Side-chain changes in a nanobody against a DUF4222 domain-containing protein

The target is a DUF4222 domain-containing protein, modeled with this sequence: MNKTNLSNQTTERNQPEFLVGDVVVLTKECRTFKSNDLFEVKNKTLTRLWTIKSENHLILVSSKEIRTATVAELNAKRRLTSAEQALAEVS

The starting nanobody, numbered sequentially along its chain: EVQLLESGGGLVQPGGSLRLSCAASGFTRGDYLLSWVRQAPGKGPEWVSGIRSSNGNTYYADSVKGRFTISRDNSKNTLYLQMNSLRAEDTAVYYCAKINLSPDSNSRDYRGQGTLVTVSS

A model of the two together, with the target as the first chain:
């Protein structure tokens, strides 16, 4: 009997990865640019790249090259290492 | 209507040079980024360089700094990419793109059909 048909159709495929105004940092996947800045997402282009901006930089990156900044990073105003992240999150 | 037409691609040996051109027409005023974006076979798009219209500032991916130079000739509405010290990993289709930076809902981005650069011995 029974099969747990989990897939509920098609509703999840359209979720935006980022929104304009999101604050992001570069990930290790980003080999084209190095920075610990916080960046603001400005738009998504036809080329499937995101335009992101910090105080000193305006660059285009793919979704894999960014992630949302954590609360700890927002407070520090920069990207944190994994160790820094763990220390900040303990409280 | 904005149109972008790339040229200058070809086959070149490692260490060689090429100059890409992008003839642009239908320019409008506003804040935009004229960019070069490349895509190697089987890979996602990679941004290479850009010039911002509002201030003329240039930007480069770290992978090309010191080797590539973006420039613009406003009298001819032409964007250039001078590529020096080419490497096999620079092999890709290179696209010229106009990226809208204005918040206007009527603005849109444009991209050409691309020009192939092959770096091979």
């Amino acid at each position: 009997m029974n099969k747990t048909n989990l897939s509920n159709q098609t509703t999840e495929r359209n979720q935006p990865e980022f929104l304009v105004g999101d604050v992001v940092v570069l990930t290790k996947e980003c080999r084209t640019f190095k920075s610990n800045d916080l960046f603001e997402v400005k738009n998504k282009t036809l080329t499937r790249l995101w335009t992101i901006k910090s105080e000193n930089h305006l660059i285009l990156v793919s979704s894999k090259e960014i992630r949302t900044a954590t609360v700890a990073e927002l407070n520090a105003k920069r990207r944190l290492t994994s160790a820094e992240q763990a220390l900040a999150e303990v409280s | 209507e904005v149109q972008l037409l790339e040229s200058g691609g070809g086959l070149v040996q490692p260490g060689g040079s090429l100059r890409l051109s992008c003839a642009a027409s239908g320019f409008t005023r506003g804040d935009y980024l004229l960019s070069w974006v490349r895509q190697a076979p089987g890979k996602g798009p990679e941004w290479v360089s850009g010039i911002r219209s509002s201030n003329g500032n240039t930007y480069y991916a770290d992978s090309v700094k010191g080797r590539f130079t973006i420039s613009r000739d406003n009298s001819k509405n032409t964007l250039y990419l001078q590529m020096n010290s080419l490497r096999a990993e620079d092999t890709a289709v290179y696209y010229c793109a106009k990226i809208n930076l204005s918040p206007d809902s009527n603005s849109r981005d444009y991209r050409g059909q691309g020009t192939l650069v092959t770096v091979s011995s």

All structures and binding effects here are computed rather than measured, and they may be mistaken.

Bottom line on R29F+I99V+N100D: poorer predicted binding than the starting design, which serves as the first reference. In the binder, CDR1 trades charged Arg29 for an aromatic ring, while CDR3 loses a methyl group at position 99 and gains an acid at 100. Neither design settles into a reliable position on the target, so no contact explains the loss and no single change can be blamed.

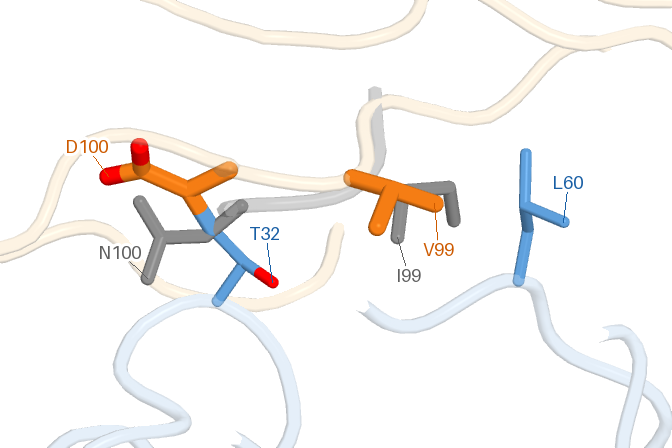
I99V and N100D near target Thr32 and Leu60, with the old binder laid onto the new pose, old side chains in gray, new ones in orange and target residues in blue. Here and below, any dashes link polar atoms that lie close in one sampled model; the text goes by what most predictions agree on, which may be fewer bonds.

The L33I+Y59W+I99P variant is predicted to bind the target less tightly than the reference. It moves a side-chain branch closer to the backbone in CDR1, enlarges an aromatic ring in CDR2 and puts proline in CDR3. Proline could restrict the shape of that loop, but the docking is too uncertain to support a specific cause.

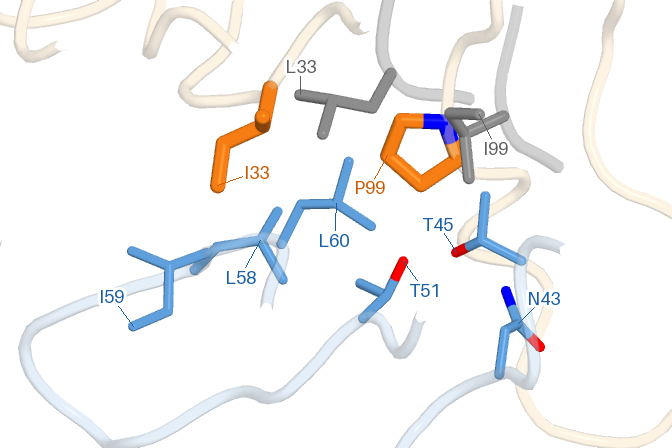
I99P and L33I with target Asn43, Thr45, Thr51, Leu58, Ile59 and Leu60.

The modeling suggests that Y59R, versus the reference, loosens binding to the target. This lone change replaces the binder's Tyr59, in CDR2, with a flexible, positively charged side chain. Either the lost ring or the added charge may matter, though there is no dependable pose in which to check.

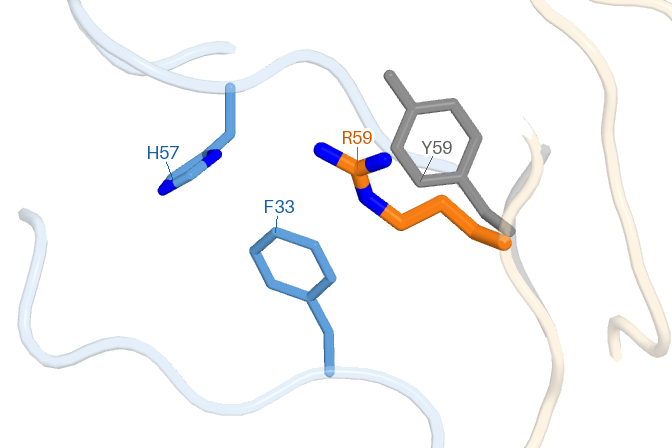
Y59R with target Phe33 and His57, the old binder overlaid on the new pose.

When introduced into this binder, I99K+D109S is expected to impair binding. Both changes make CDR3 more positive, one by adding lysine and the other by removing an acid. That may be a poor match for a target with many lysines and arginines, but the binder's placement remains unresolved.

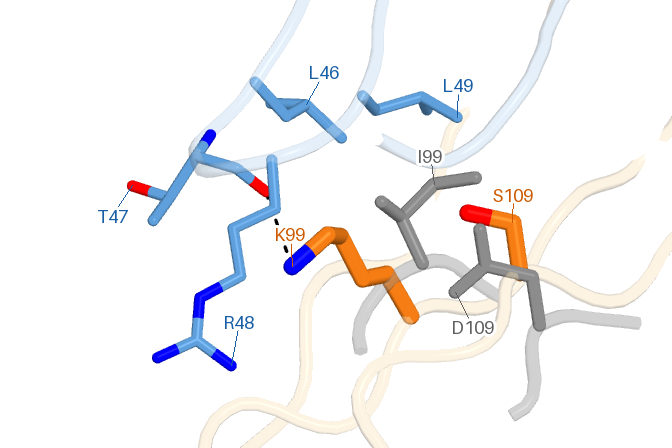
I99K and D109S with target Leu46, Thr47, Arg48 and Leu49, the old binder overlaid on the new pose.

In terms of predicted binding, R29K+S53G+R108K leaves the binder on par with the reference. The lysines preserve positive charge in CDR1 and CDR3, and glycine removes a small polar side chain from CDR2. These mild changes seem tolerated together, yet they yield no well-defined complex and are not kept.

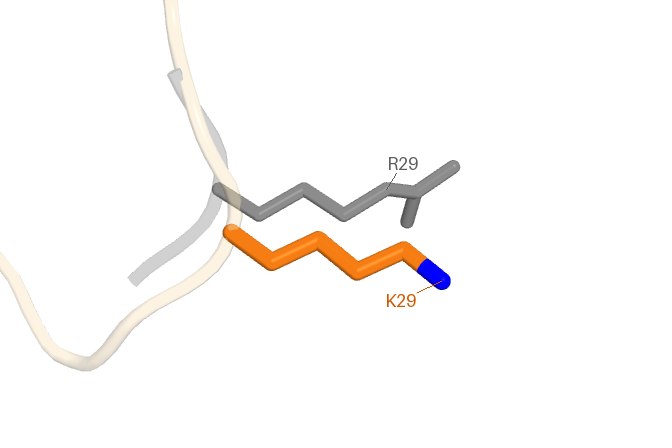
R29K, with no target residue near enough to draw.

Bottom line on Y59V+I99L: poorer computed binding. Binder position 59 gives up its aromatic ring for a short branched group, and position 99 keeps its size but branches farther from the backbone. Every replacement of Tyr59 so far accompanies a loss, although here there are no trustworthy contacts and Leu99 could equally be responsible.

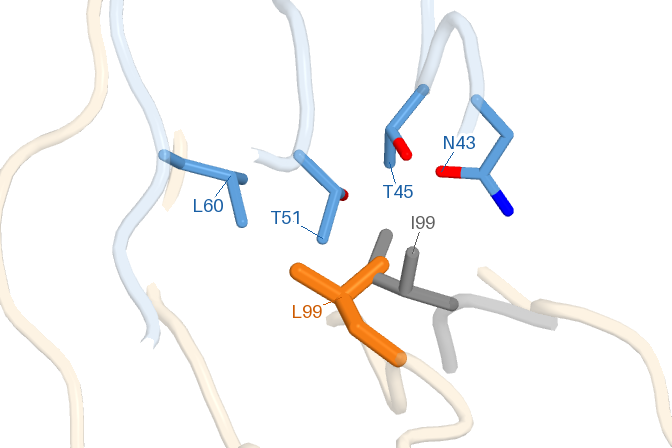
I99L with target Asn43, Thr45, Thr51 and Leu60.

The complex between the target and the Y59R+I99V+Y110F variant is predicted to be weaker than that of the reference. Arg59 returns to the binder, now with two small trims in CDR3, a methyl group at 99 and a hydroxyl at 110. Y59R is unfavorable alone and may account for the result, so this poorly defined complex says little about either trim.

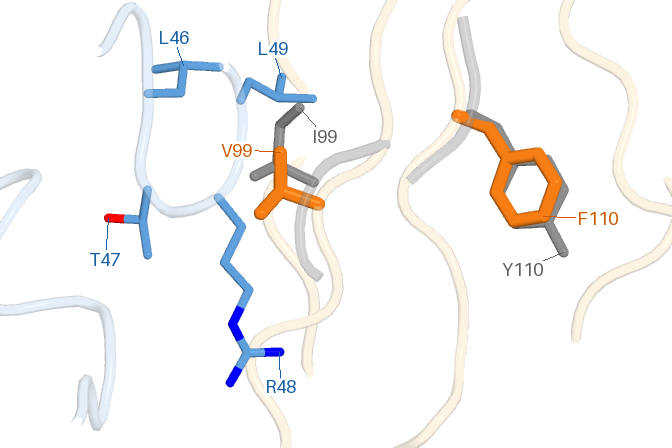
I99V and Y110F with target Leu46, Thr47, Arg48 and Leu49, the old binder overlaid on the new pose.

The modeling suggests that D109I loosens binding relative to the reference. The binder's Asp109, near the end of CDR3, becomes a branched hydrocarbon with no charge and no capacity for side-chain hydrogen bonds. The cost belongs to this position, but the uncertain docking identifies no target partner.

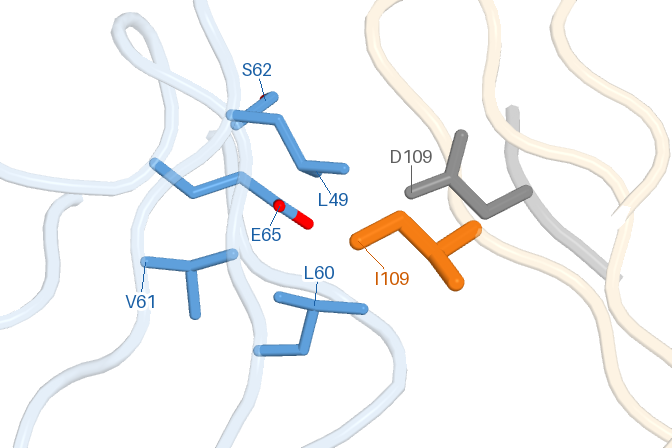
D109I with target Leu49, Leu60, Val61, Ser62 and Glu65, the old binder overlaid on the new pose.

When introduced into this binder, D109F impairs predicted binding. A large flat ring at the same CDR3 position also fails to stand in for aspartate, and the binder still finds no clear seat on the target. Extra hydrophobic surface does not appear useful here.

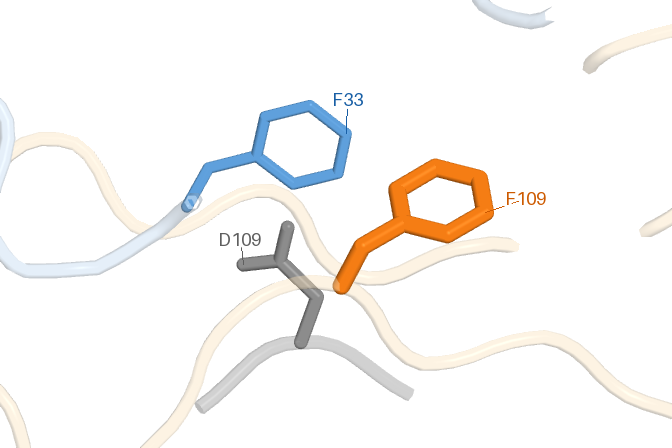
D109F with target Phe33, the old binder overlaid on the new pose.

In terms of binding the target, D109V is expected to make the binder inferior to the reference. Valine is close to aspartate in size, so bulk alone is an unlikely explanation for the losses with isoleucine, phenylalanine and valine. All remove the carboxylate, which suggests that its polarity or charge matters, though no reliable contacts confirm this. The starting design remains the reference.

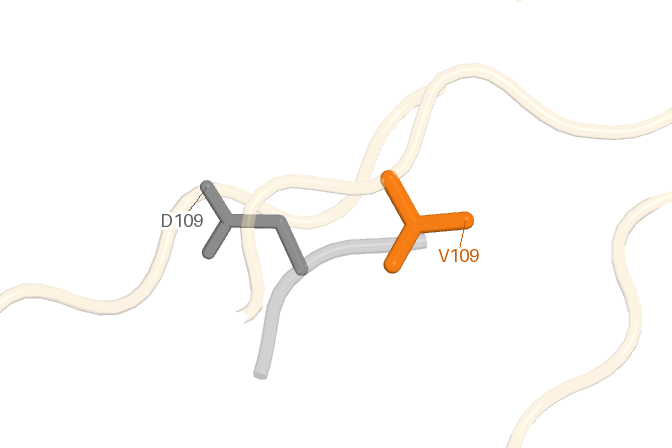
D109V, the old binder overlaid on the new pose, with no target residue near enough to draw.

Bottom line on L33Y+I99V+S107A: improved predicted binding. Where the reference has no credible placement, this variant docks in a defined way. In CDR1, the binder's Tyr33 rests against target Leu58 and Leu60 and hydrogen-bonds to the Leu58 backbone. Tyrosine suits such a stretch of strand, since its ring can cover hydrophobic side chains while its hydroxyl reaches the polar main chain.

In CDR3, the binder's compact Val99 fits against target Asn43, Thr45 and Thr51, while Ala107 makes no lasting contact. The contacts point to positions 33 and 99, but this variant cannot separate their contributions. All three changes carry forward into the new reference.

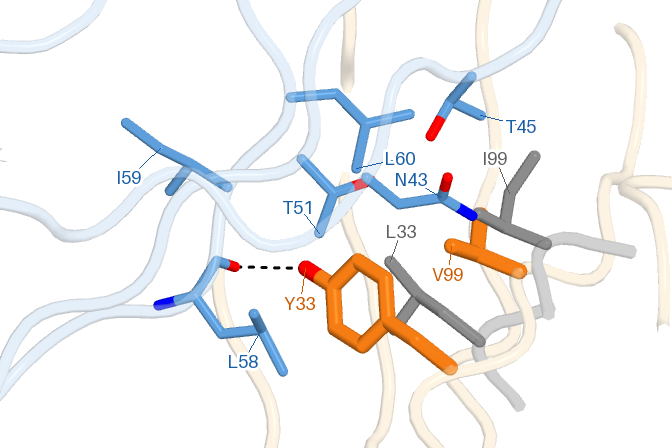
I99V and L33Y with target Asn43, Thr45, Thr51, Leu58, Ile59 and Leu60.

The Y33I variant is predicted to bind far less tightly than the reference. Isoleucine at binder position 33 has neither the ring that lies on target Leu58 and Leu60 nor the hydroxyl that bonds to the backbone, and the defined pose disappears. As the only change, it shows how heavily the modeled complex depends on Tyr33. Hydrophobicity alone is apparently not enough.

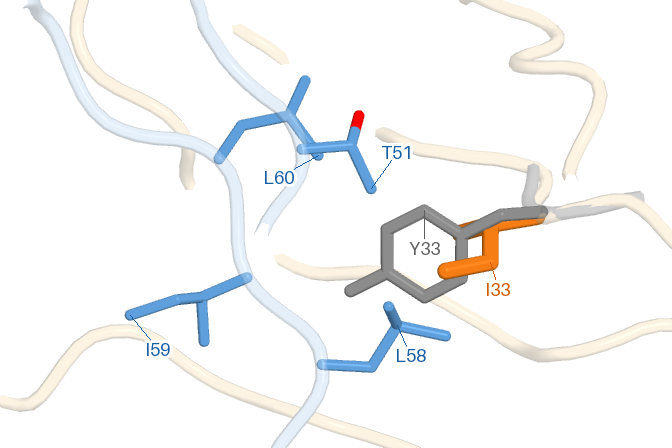
Y33I overlaid on the reference pose, with target Thr51, Leu58, Ile59 and Leu60.

The modeling suggests that Y33V+R52Y, versus the reference, greatly loosens binding. In the reference, the binder's Tyr33 and its CDR2 neighbor Arg52 both lean on target Leu58, with Arg52 close to the like charge of target Lys53. The variant can no longer be placed reliably. Valine is probably too short to replace Tyr33, and that loss could mask any effect of Tyr52.

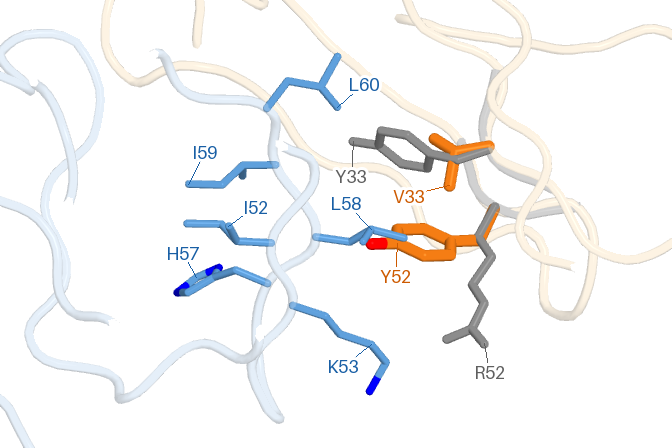
Y33V and R52Y overlaid on the reference pose, with target Ile52, Lys53, His57, Leu58, Ile59 and Leu60.

When introduced into this binder, R52E+R108K improves predicted binding. The binder's Glu52 keeps the contact with target Leu58 that arginine makes, but no longer puts a positive charge beside target Lys53. Binder position 108 has no persistent contact as either arginine or lysine. Elsewhere, binder Ala97 comes to rest on target Leu46, and binder Asp109 stops packing against target Thr45. Relief of charge repulsion is the likeliest explanation, although R52E is not tested alone and no salt bridge appears. Both changes enter the reference.

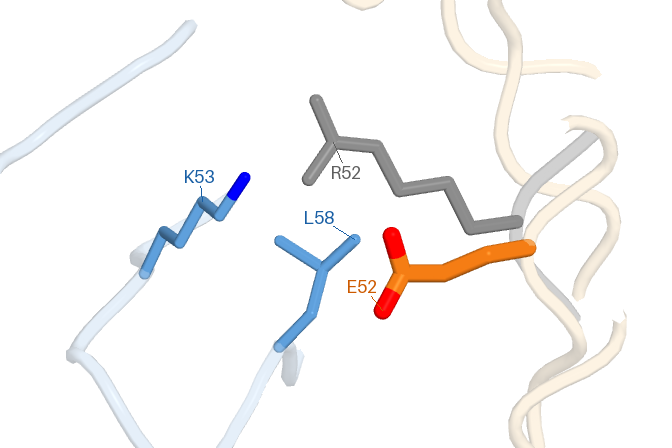
R52E with target Lys53 and Leu58.

In terms of computed binding, Y33F makes the binder inferior to the reference. Its Phe33 still covers target Leu58 and Leu60, but without the hydroxyl the hydrogen bond to the Leu58 backbone is gone. Binder Asp109 regains contact with target Thr45, which does not make up the difference. The pose survives and the loss is milder than with isoleucine, suggesting that the ring holds the arrangement together and the hydroxyl strengthens it. Tyr33 stays.

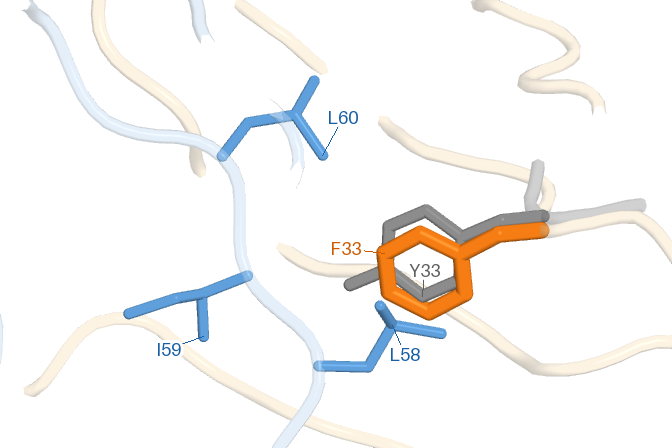
Y33F with target Leu58, Ile59 and Leu60.

Bottom line on Y33L+S53G+N100D: much poorer predicted binding. In the reference, binder Ser53 has no regular target partner and binder Asn100 only grazes target Asn43, whereas Tyr33 is closely engaged with target Leu58 and Leu60. The variant loses its defined placement, as happens with the other aliphatic replacements of Tyr33. The return to leucine is therefore the leading suspect, though the added flexibility at 53 and the charge at 100 may contribute.

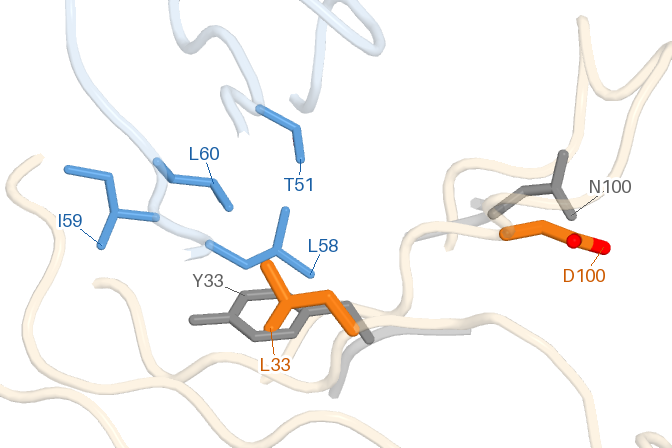
Y33L and N100D with target Thr51, Leu58, Ile59 and Leu60.

The complex between the target and the R29F variant is predicted to be tighter than that of the reference. Neither arginine nor phenylalanine at this CDR1 position touches the target consistently, so direct contacts do not explain the gain. The differences appear in CDR3, where binder Asp109 gives up a hydrogen bond to target Asn43, forms one to the backbone of target Leu46 and settles against target Thr45. Phe29 may act indirectly by altering how the loops sit. The same change is part of the unfavorable first variant, so its benefit may be outweighed there or depend on the later changes. R29F is kept.

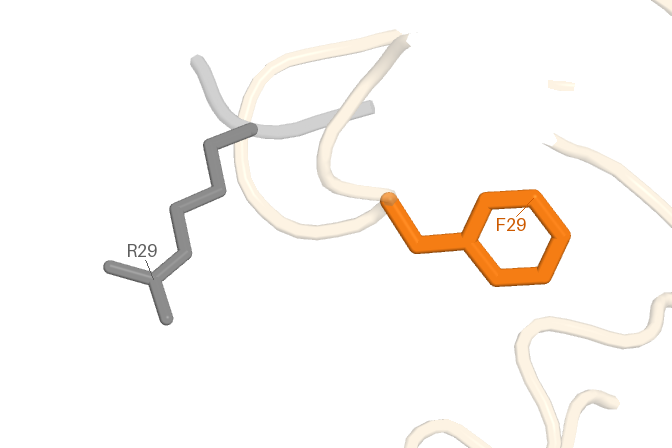
R29F, the old binder overlaid on the new pose, with no target residue near enough to draw.

The best design overall carries R29F+L33Y+R52E+I99V+S107A+R108K. It is predicted to bind far better than the start, with moderate confidence in the modeled interface.

Its sequence: EVQLLESGGGLVQPGGSLRLSCAASGFTFGDYYLSWVRQAPGKGPEWVSGIESSNGNTYYADSVKGRFTISRDNSKNTLYLQMNSLRAEDTAVYYCAKVNLSPDSNAKDYRGQGTLVTVSS

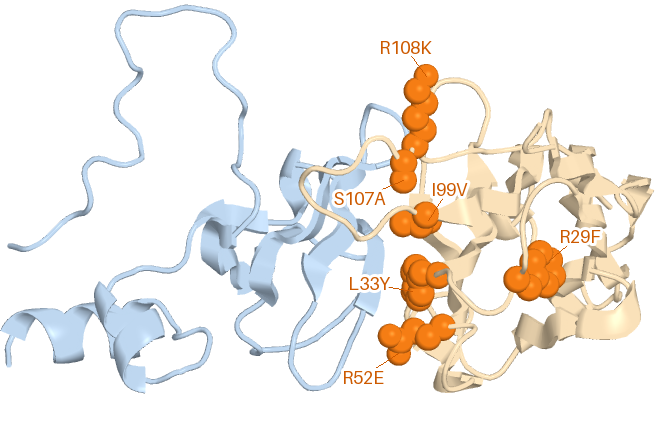
The whole final complex, with the target in pale blue, the binder in pale orange and the side chains that differ from the start as orange spheres.

The predictions favor a binder that covers the target's hydrophobic strand from Leu58 to Leu60 and also hydrogen-bonds to its backbone. Tyrosine at binder position 33 does both and is the best-supported requirement. Around it, binder Tyr59 lies against target His57 and Leu58, and binder Glu52 touches Leu58 without bringing a like charge to target Lys53.

In CDR3, the favored design meets the target with small side chains: Ala97 on target Leu46, and Val99 on target Thr45 and Thr51. Polar links accompany them, from the backbone of binder Asn100 to target Asn43 and from binder Asp109 to the backbone of target Leu46. Away from the contact surface, phenylalanine is preferred to arginine at binder position 29 in this setting.

The binder's framework also carries part of the modeled interface, though no variant tests it. Val37, Pro45 and Arg111 pack around target Leu46, Arg48 and Leu49, and Trp47 covers target Thr32, Ile59 and Leu60. Binder Asp62 rests on target Phe33 and hydrogen-bonds to the backbone on either side of it.

The predictions argue most strongly against aliphatic residues at binder position 33, and they also disfavor removing its hydroxyl, placing arginine at 59 or making 109 hydrophobic. A positive charge at 52, beside target Lys53, is probably also best avoided.